A minibinder for Domibacillus UDP-N-acetylglucosamine kinase

The site on UDP-N-acetylglucosamine kinase from Domibacillus posed a mixed chemical problem. Leucine, methionine and tryptophan lay among histidines and charged residues on its helices and loops, so a binder had to cover nonpolar surface without burying polar groups unpaired. All structures and binding outcomes reported here came from a model, and none was measured.

Target sequence: MKKIVFISGASGAGKTTLCEVLTTRISPAYRYEIAGIDMDEVYKFVDRRFSSRYGEQLYKLARQNTGSLTNNFLQNGIHTVFIFGIEVYNKQYVREVLACVEMDAQTQVYHFTLTPPKSKIIERLMKRQNKVPHWFHMHLLERQHYYDAKWTVPIDNSSLTPPETIDIILQKVIKTKGTDAFFIKPE

Starting design, a 65-residue minibinder: SDPDFLSEAELQLLARSPEFRDAHRRWLAAHGRTPHSFDGSDPNDEAQYEAYKRFLRDQLRELKQ

Co-folded model of the target and the binder:
Amino acid sequence: MKKIVFISGASGAGKTTLCEVLTTRISPAYRYEIAGIDMDEVYKFVDRRFSSRYGEQLYKLARQNTGSLTNNFLQNGIHTVFIFGIEVYNKQYVREVLACVEMDAQTQVYHFTLTPPKSKIIERLMKRQNKVPHWFHMHLLERQHYYDAKWTVPIDNSSLTPPETIDIILQKVIKTKGTDAFFIKPE
Amino acid sequence: SDPDFLSEAELQLLARSPEFRDAHRRWLAAHGRTPHSFDGSDPNDEAQYEAYKRFLRDQLRELKQ
Repeated sequence: MKKIVFISGASGAGKTTLCEVLTTRISPAYRYEIAGIDMDEVYKFVDRRFSSRYGEQLYKLARQNTGSLTNNFLQNGIHTVFIFGIEVYNKQYVREVLACVEMDAQTQVYHFTLTPPKSKIIERLMKRQNKVPHWFHMHLLERQHYYDAKWTVPIDNSSLTPPETIDIILQKVIKTKGTDAFFIKPE
Repeated sequence: SDPDFLSEAELQLLARSPEFRDAHRRWLAAHGRTPHSFDGSDPNDEAQYEAYKRFLRDQLRELKQ
């Protein structure tokens, strides 16, 4: 069963960390069944700075490239693809990604939005960057009204660790294999 | 810099207004801005950020009438 799982949220909501946990700690029982795409890395193929000067055309190209990469994974036996990105926060952008994927009637699409409160995002940005960047309010406004939308599943991750957050998502989208946990326990 | 310029309640009020969302999209287009704007790569970022804050304040005032 092919599955495409979108995980969106504002910058600072924790998307990159979740992608890292998914792709570095997944149990051997799920090896080669799950891929994680961080769209921030896809955006950087053209400009490593990924600045606002390239605008919507670069974001649209990145959504198309994400869709093509997803399709390649699905066609080659990696049947669950996670897509982490701010630029999939609405249905139009999700459709732009999916337009590049060969889907059948059995392909499942899931959409989650990380919804920590504004104070938690500010805390993380101050810790990471020692300031709140000018773009923050624009990003938050663009994404705030989708937290209540019925087409996405909101996840307030403010009291969850990254493994706990992604585990909740995994439990909603894939079945466990016997007694295997999703993640390798540390020695 | 004023990280508390818009409170959580003010963000929700603006974000839920279809009229604001339409005006916000038009403002972005008129100023050549994207959701990742004001990242420090453009020499006009400071002046346009101050204009953006003024635009938001004006929109809040209209909603509270």

In each round, a script mutated the incumbent, the best design up to that point, and the variant was compared with it.

Round 1. The mutation was L to M at position 28, in the binder's second helix, where leucine had packed against target M138. The variant was predicted to bind more weakly. It had no reliable pose, so the cause was uncertain, although flexible methionine may have filled the space less well than a branched side chain. The starting design remained the incumbent.

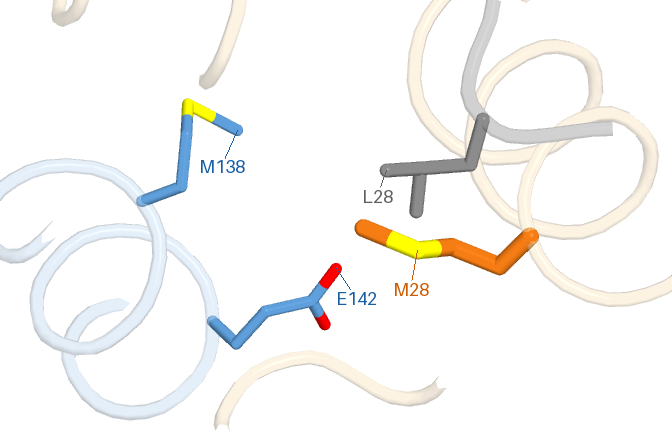
L to M at position 28 near target M138 and E142, with the old side chain gray, the new one orange and target residues blue. Here and below, any dashes link polar atoms that lie close in one sampled model; the description keeps to bonds found in a majority of the models.

Round 2. L to I at position 11 altered a first-helix residue that had contacted target K118, L140 and L141. This design was a far better predicted binder and became the incumbent. Isoleucine lay against target H137 and L141, while binder W27 and R33 gained contact with target W135, and the backbone of binder P3 hydrogen-bonded to target H137. Branching closer to the backbone probably let the helix settle differently, with benefits elsewhere in the interface.

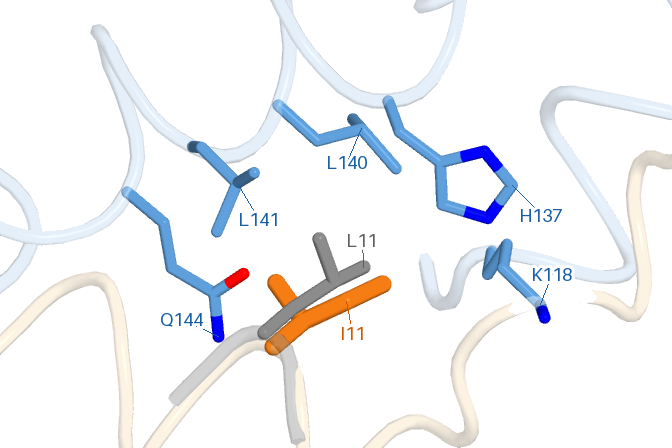
L to I at position 11, with target K118, H137, L140 and L141.

Round 3. The binder's N-terminal loop received P to A at position 3. Proline had touched target V132 and made backbone hydrogen bonds to target K118 and H137. A weaker binder was expected, and the mutation was dropped. Alanine packed against target I122 and V132 and kept the bond to K118, but lost the one to H137. Proline's ring may have helped by holding the loop in shape.

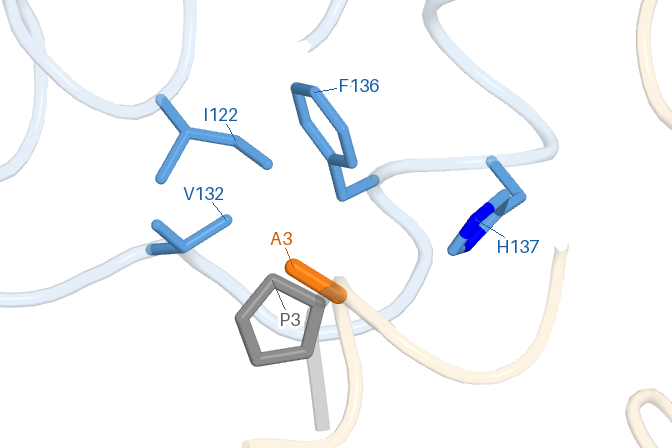
P to A at position 3, with target I122, V132 and H137.

Round 4. Two mutations entered the loop after the second helix: R to I at position 33 and F to S at position 38. Arginine had rested on target W135, and phenylalanine on target S11, P133 and H139. Predicted binding was far weaker, and neither was kept. The variant could not be placed with confidence. Losing two large contacting side chains was a plausible cause, but their shares could not be separated.

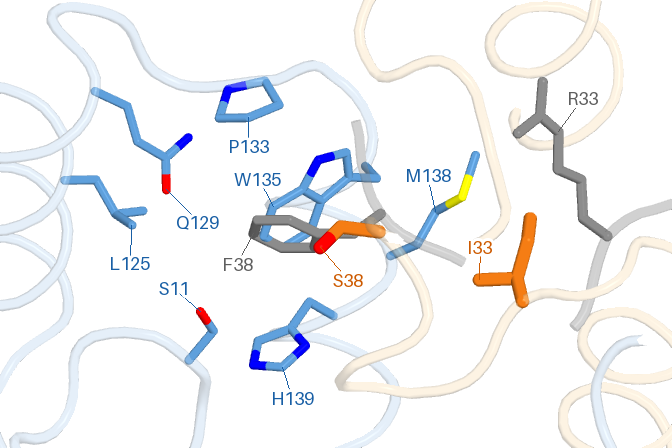
R to I at position 33 and F to S at position 38, with target S11, P133, W135 and H139.

Round 5. R to S at position 33 was tried alone, again replacing the arginine that lay on target W135. The variant was expected to be a much weaker binder and was discarded. No dependable pose emerged, but losing this arginine was evidently costly in itself. Its long, flat-ended cation can pair favorably with a tryptophan ring, which neither serine nor isoleucine could reproduce.

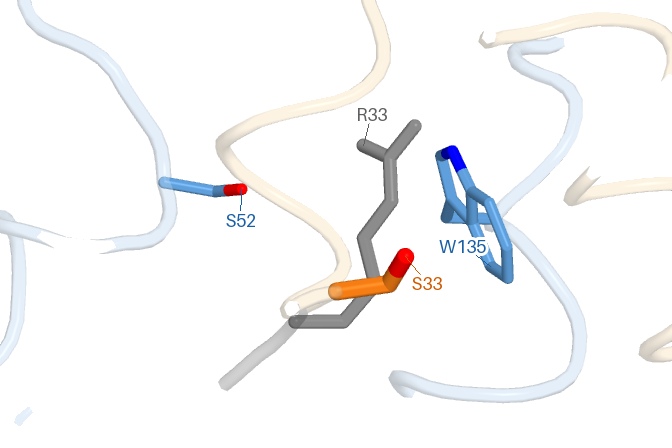
R to S at position 33, laid onto the earlier design's pose, with target S52 and W135.

Round 6. H to W at position 24 replaced a second-helix histidine in contact with target M138. The result was a far poorer predicted binder, so histidine stayed. The pose was unresolved, and crowding by the larger indole ring was only a possible explanation.

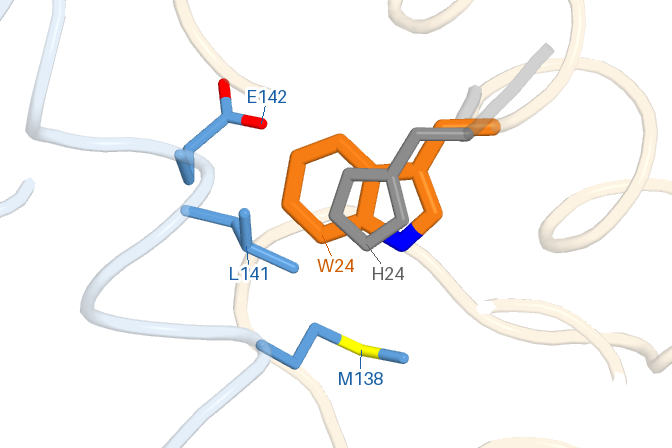
H to W at position 24, with target M138, L141 and E142.

Round 7. This round combined F to L at position 5, in the N-terminal loop, with Q to R at position 12, in the first helix. Phenylalanine had only grazed target H137, as glutamine had target Q144. The pair was predicted to bind more tightly and was carried forward. Leucine packed against H137 and binder L6 reached target L141, while arginine found no persistent partner. The bond from binder P3 to H137 disappeared, so it was apparently dispensable. Closer loop packing may have explained the gain, but neither mutation was tested alone.

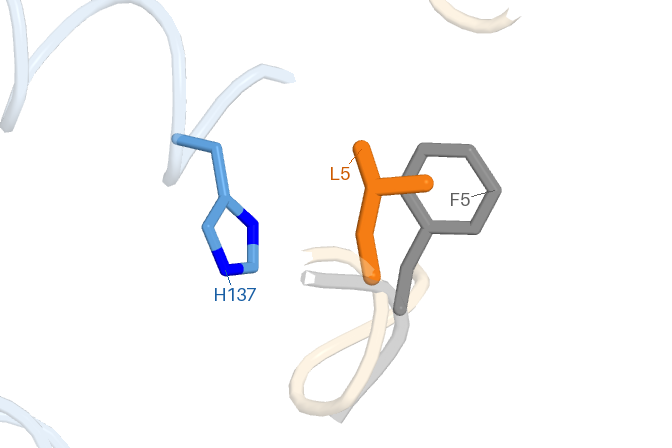
F to L at position 5, with target H137.

Round 8. In the third helix, E to Q at position 46 neutralized a glutamate that had made only marginal contact with target H134. The variant was a poorer predicted binder and was set aside. Glutamine did hydrogen-bond to H134, but the backbone bond from binder S1 to that histidine was lost, as were the salt bridge from binder R25 to target E142 and the packing of binder W27 on target W135. These losses may have outweighed the local gain.

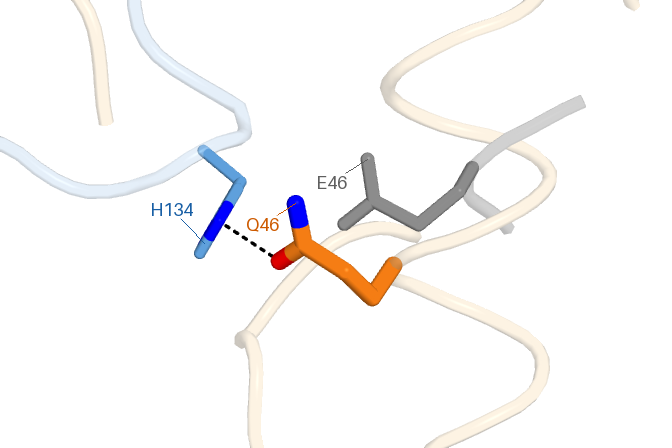
E to Q at position 46, with target H134.

Round 9. L to I at position 28 was paired with G to D at position 40. Leucine had packed against target M138, and the loop glycine had brushed target H134 and W135. Predicted binding was essentially unchanged, and the incumbent stood. Isoleucine touched both M138 and target E142, whereas aspartate made no lasting contact, and backbone hydrogen bonds to target H134, W135 and H137 were lost. Either both mutations were tolerated or their effects offset each other.

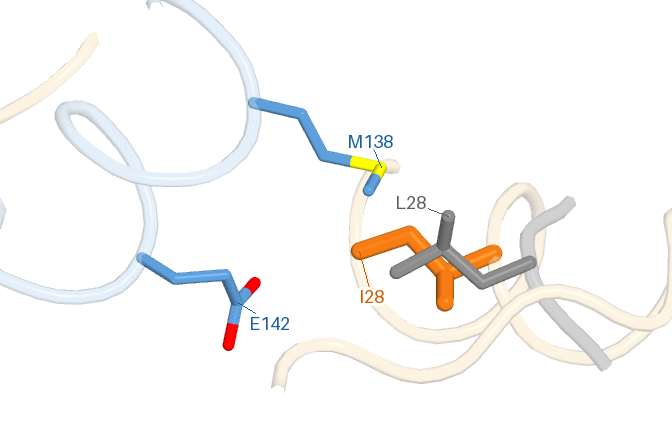
L to I at position 28, with target M138 and E142.

Round 10. The mutations were A to F at position 15 and P to R at position 35. The first-helix alanine had lightly touched target Q144 and H145. The loop proline had packed against target E142, with a backbone hydrogen bond to target R143. The design was predicted to bind far more weakly and was rejected. Without a credible pose, either excess bulk at position 15 or a loosened loop at position 35 could have been responsible.

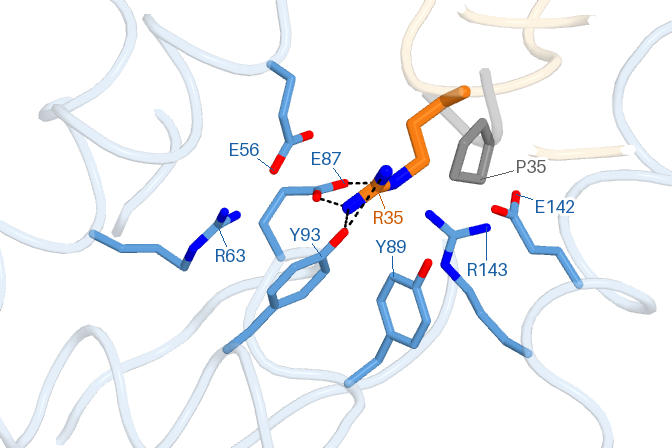
P to R at position 35, with target E87, E142 and R143.

Round 11. R to Q at position 25 replaced a second-helix arginine that had hydrogen-bonded to target Y89 and formed a salt bridge with target E142 while packing against it. The variant was expected to be a weaker binder, so arginine was retained. Glutamine made only a hydrogen bond to E142. The shorter, neutral side chain was probably an incomplete substitute beside a carboxylate.

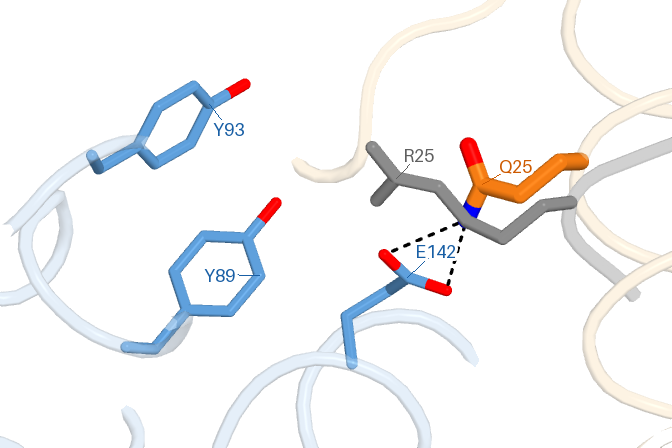
R to Q at position 25, with target Y89 and E142.

Round 12. L to S at position 6 and D to Y at position 39 altered two binder loops. Leucine had packed against target H137 and L141, with backbone hydrogen bonds to target K118 and H137. Aspartate had skimmed target K131, P133, H134 and W135. Together they gave a much poorer predicted binder, and both were dropped. No trustworthy pose was obtained. Serine may have left nonpolar surface uncovered, or tyrosine may have crowded the target loop.

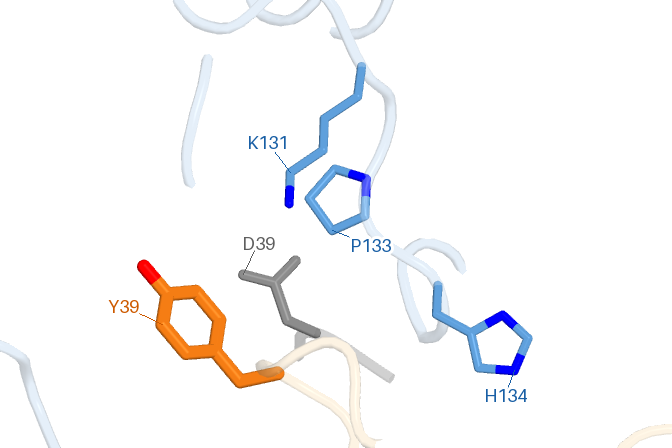
D to Y at position 39, laid onto the earlier design's pose, with target K131, P133 and H134.

Round 13. R to Y at position 25 accompanied H to I at position 36. Arginine had engaged target Y89 and E142, while the loop histidine had contacted target E56, Y59 and Y93 and hydrogen-bonded to target E87. Much weaker binding was predicted, and the incumbent was kept. Tyrosine had no stable contact, and isoleucine packed against target Y59, I86 and H139 without a hydrogen bond. Binder W27 and R33 also left target W135. Depriving the glutamates of polar partners probably contributed, although the mutations' separate costs were unknown.

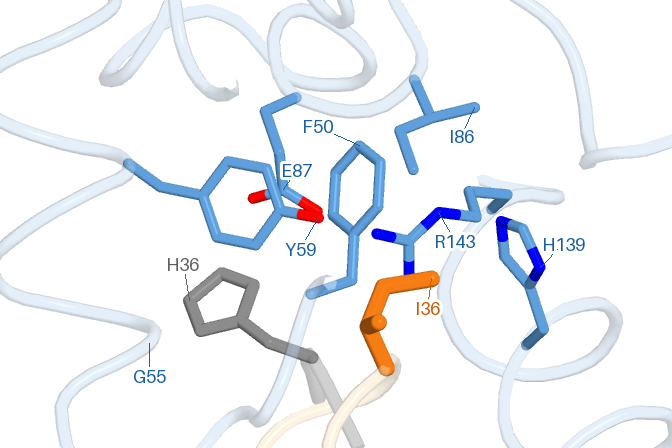
H to I at position 36, with target Y59, I86, E87 and H139.

Round 14. R to H at position 16 changed a first-helix residue that had formed a salt bridge with target D148. The variant was expected to be a stronger binder and became the incumbent. Histidine hydrogen-bonded to D148 and packed against both it and target H145, while binder I11 gained contact with target L140 and Q144. The compact ring may have let the helix sit closer while still partnering the carboxylate.

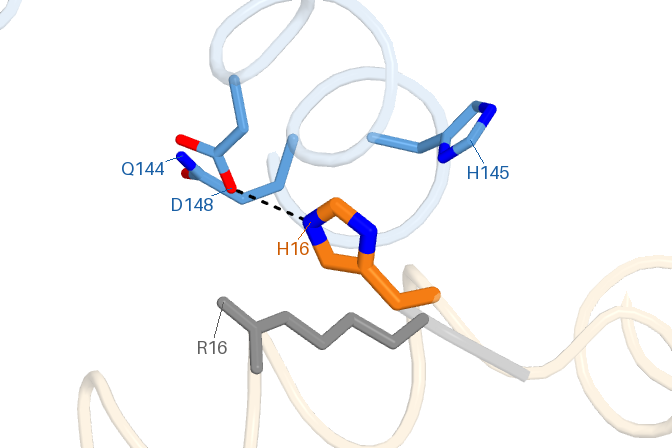
R to H at position 16, with the old binder laid onto the new pose, beside target Q144, H145 and D148.

Round 15. H to F at position 16 replaced the histidine that had touched target H145 and hydrogen-bonded to target D148. This variant was predicted to bind much more weakly and was not adopted. Phenylalanine packed against target Q144, H145 and D148 but made no hydrogen bond, and binder R21 lost its bond to target Y146. Unlike arginine or histidine, it covered the carboxylate without offering a donor, which probably explained the penalty.

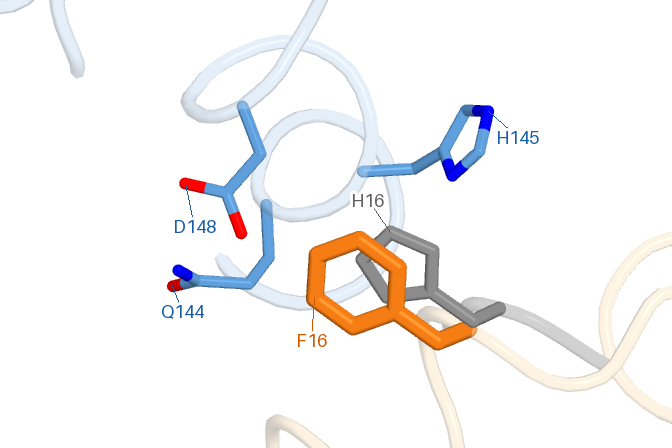
H to F at position 16, with target Q144, H145 and D148.

Round 16. D to N at position 4 neutralized an N-terminal loop residue at the fringe of target K118. The design was a far poorer predicted binder, and aspartate was retained. Asparagine touched K118 just as lightly, while binder R12 and H16 lost a salt bridge and a hydrogen bond, respectively, to target D148. Attraction to the lysine may have mattered, but the local contacts did not explain so large an effect.

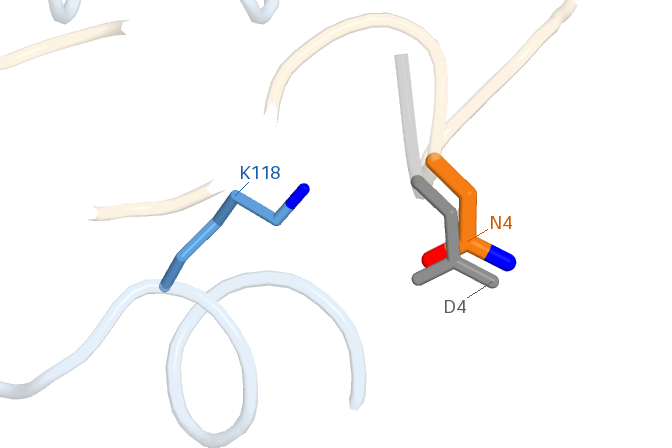
D to N at position 4, with target K118.

The best design was the incumbent from round 14, a far better predicted binder than the start, with a confidently modelled interface. It carried F to L at position 5, L to I at position 11, Q to R at position 12 and R to H at position 16.

Final design: SDPDLLSEAEIRLLAHSPEFRDAHRRWLAAHGRTPHSFDGSDPNDEAQYEAYKRFLRDQLRELKQ

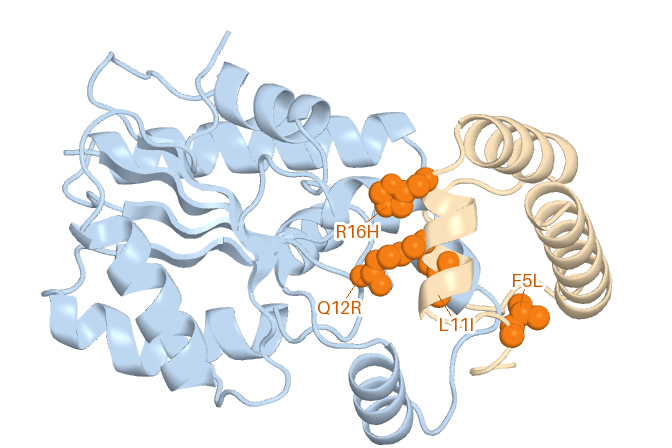
The final complex, with the target pale blue, the binder pale orange and side chains that differ from the start as orange spheres.

The predictions favored a nonpolar core over target H137, M138, L140 and L141, with isoleucine at binder position 11 and branched aliphatic side chains at 5, 6 and 28. Around it, they favored proline at 3, aspartate at 4, histidine at 24 and glutamate at 46. Binder R33 against target W135, R25 against target E142 and H16 against target D148 each outperformed the substitutes tried. Binder R12, A15, P35, H36 and F38 also lined the final interface, but like L5 and L6 were tested only in pairs. The predictions argued against tryptophan at 24, methionine at 28, removing the charge at 4, 25, 33 or 46, and covering a target carboxylate with a side chain unable to hydrogen-bond to it.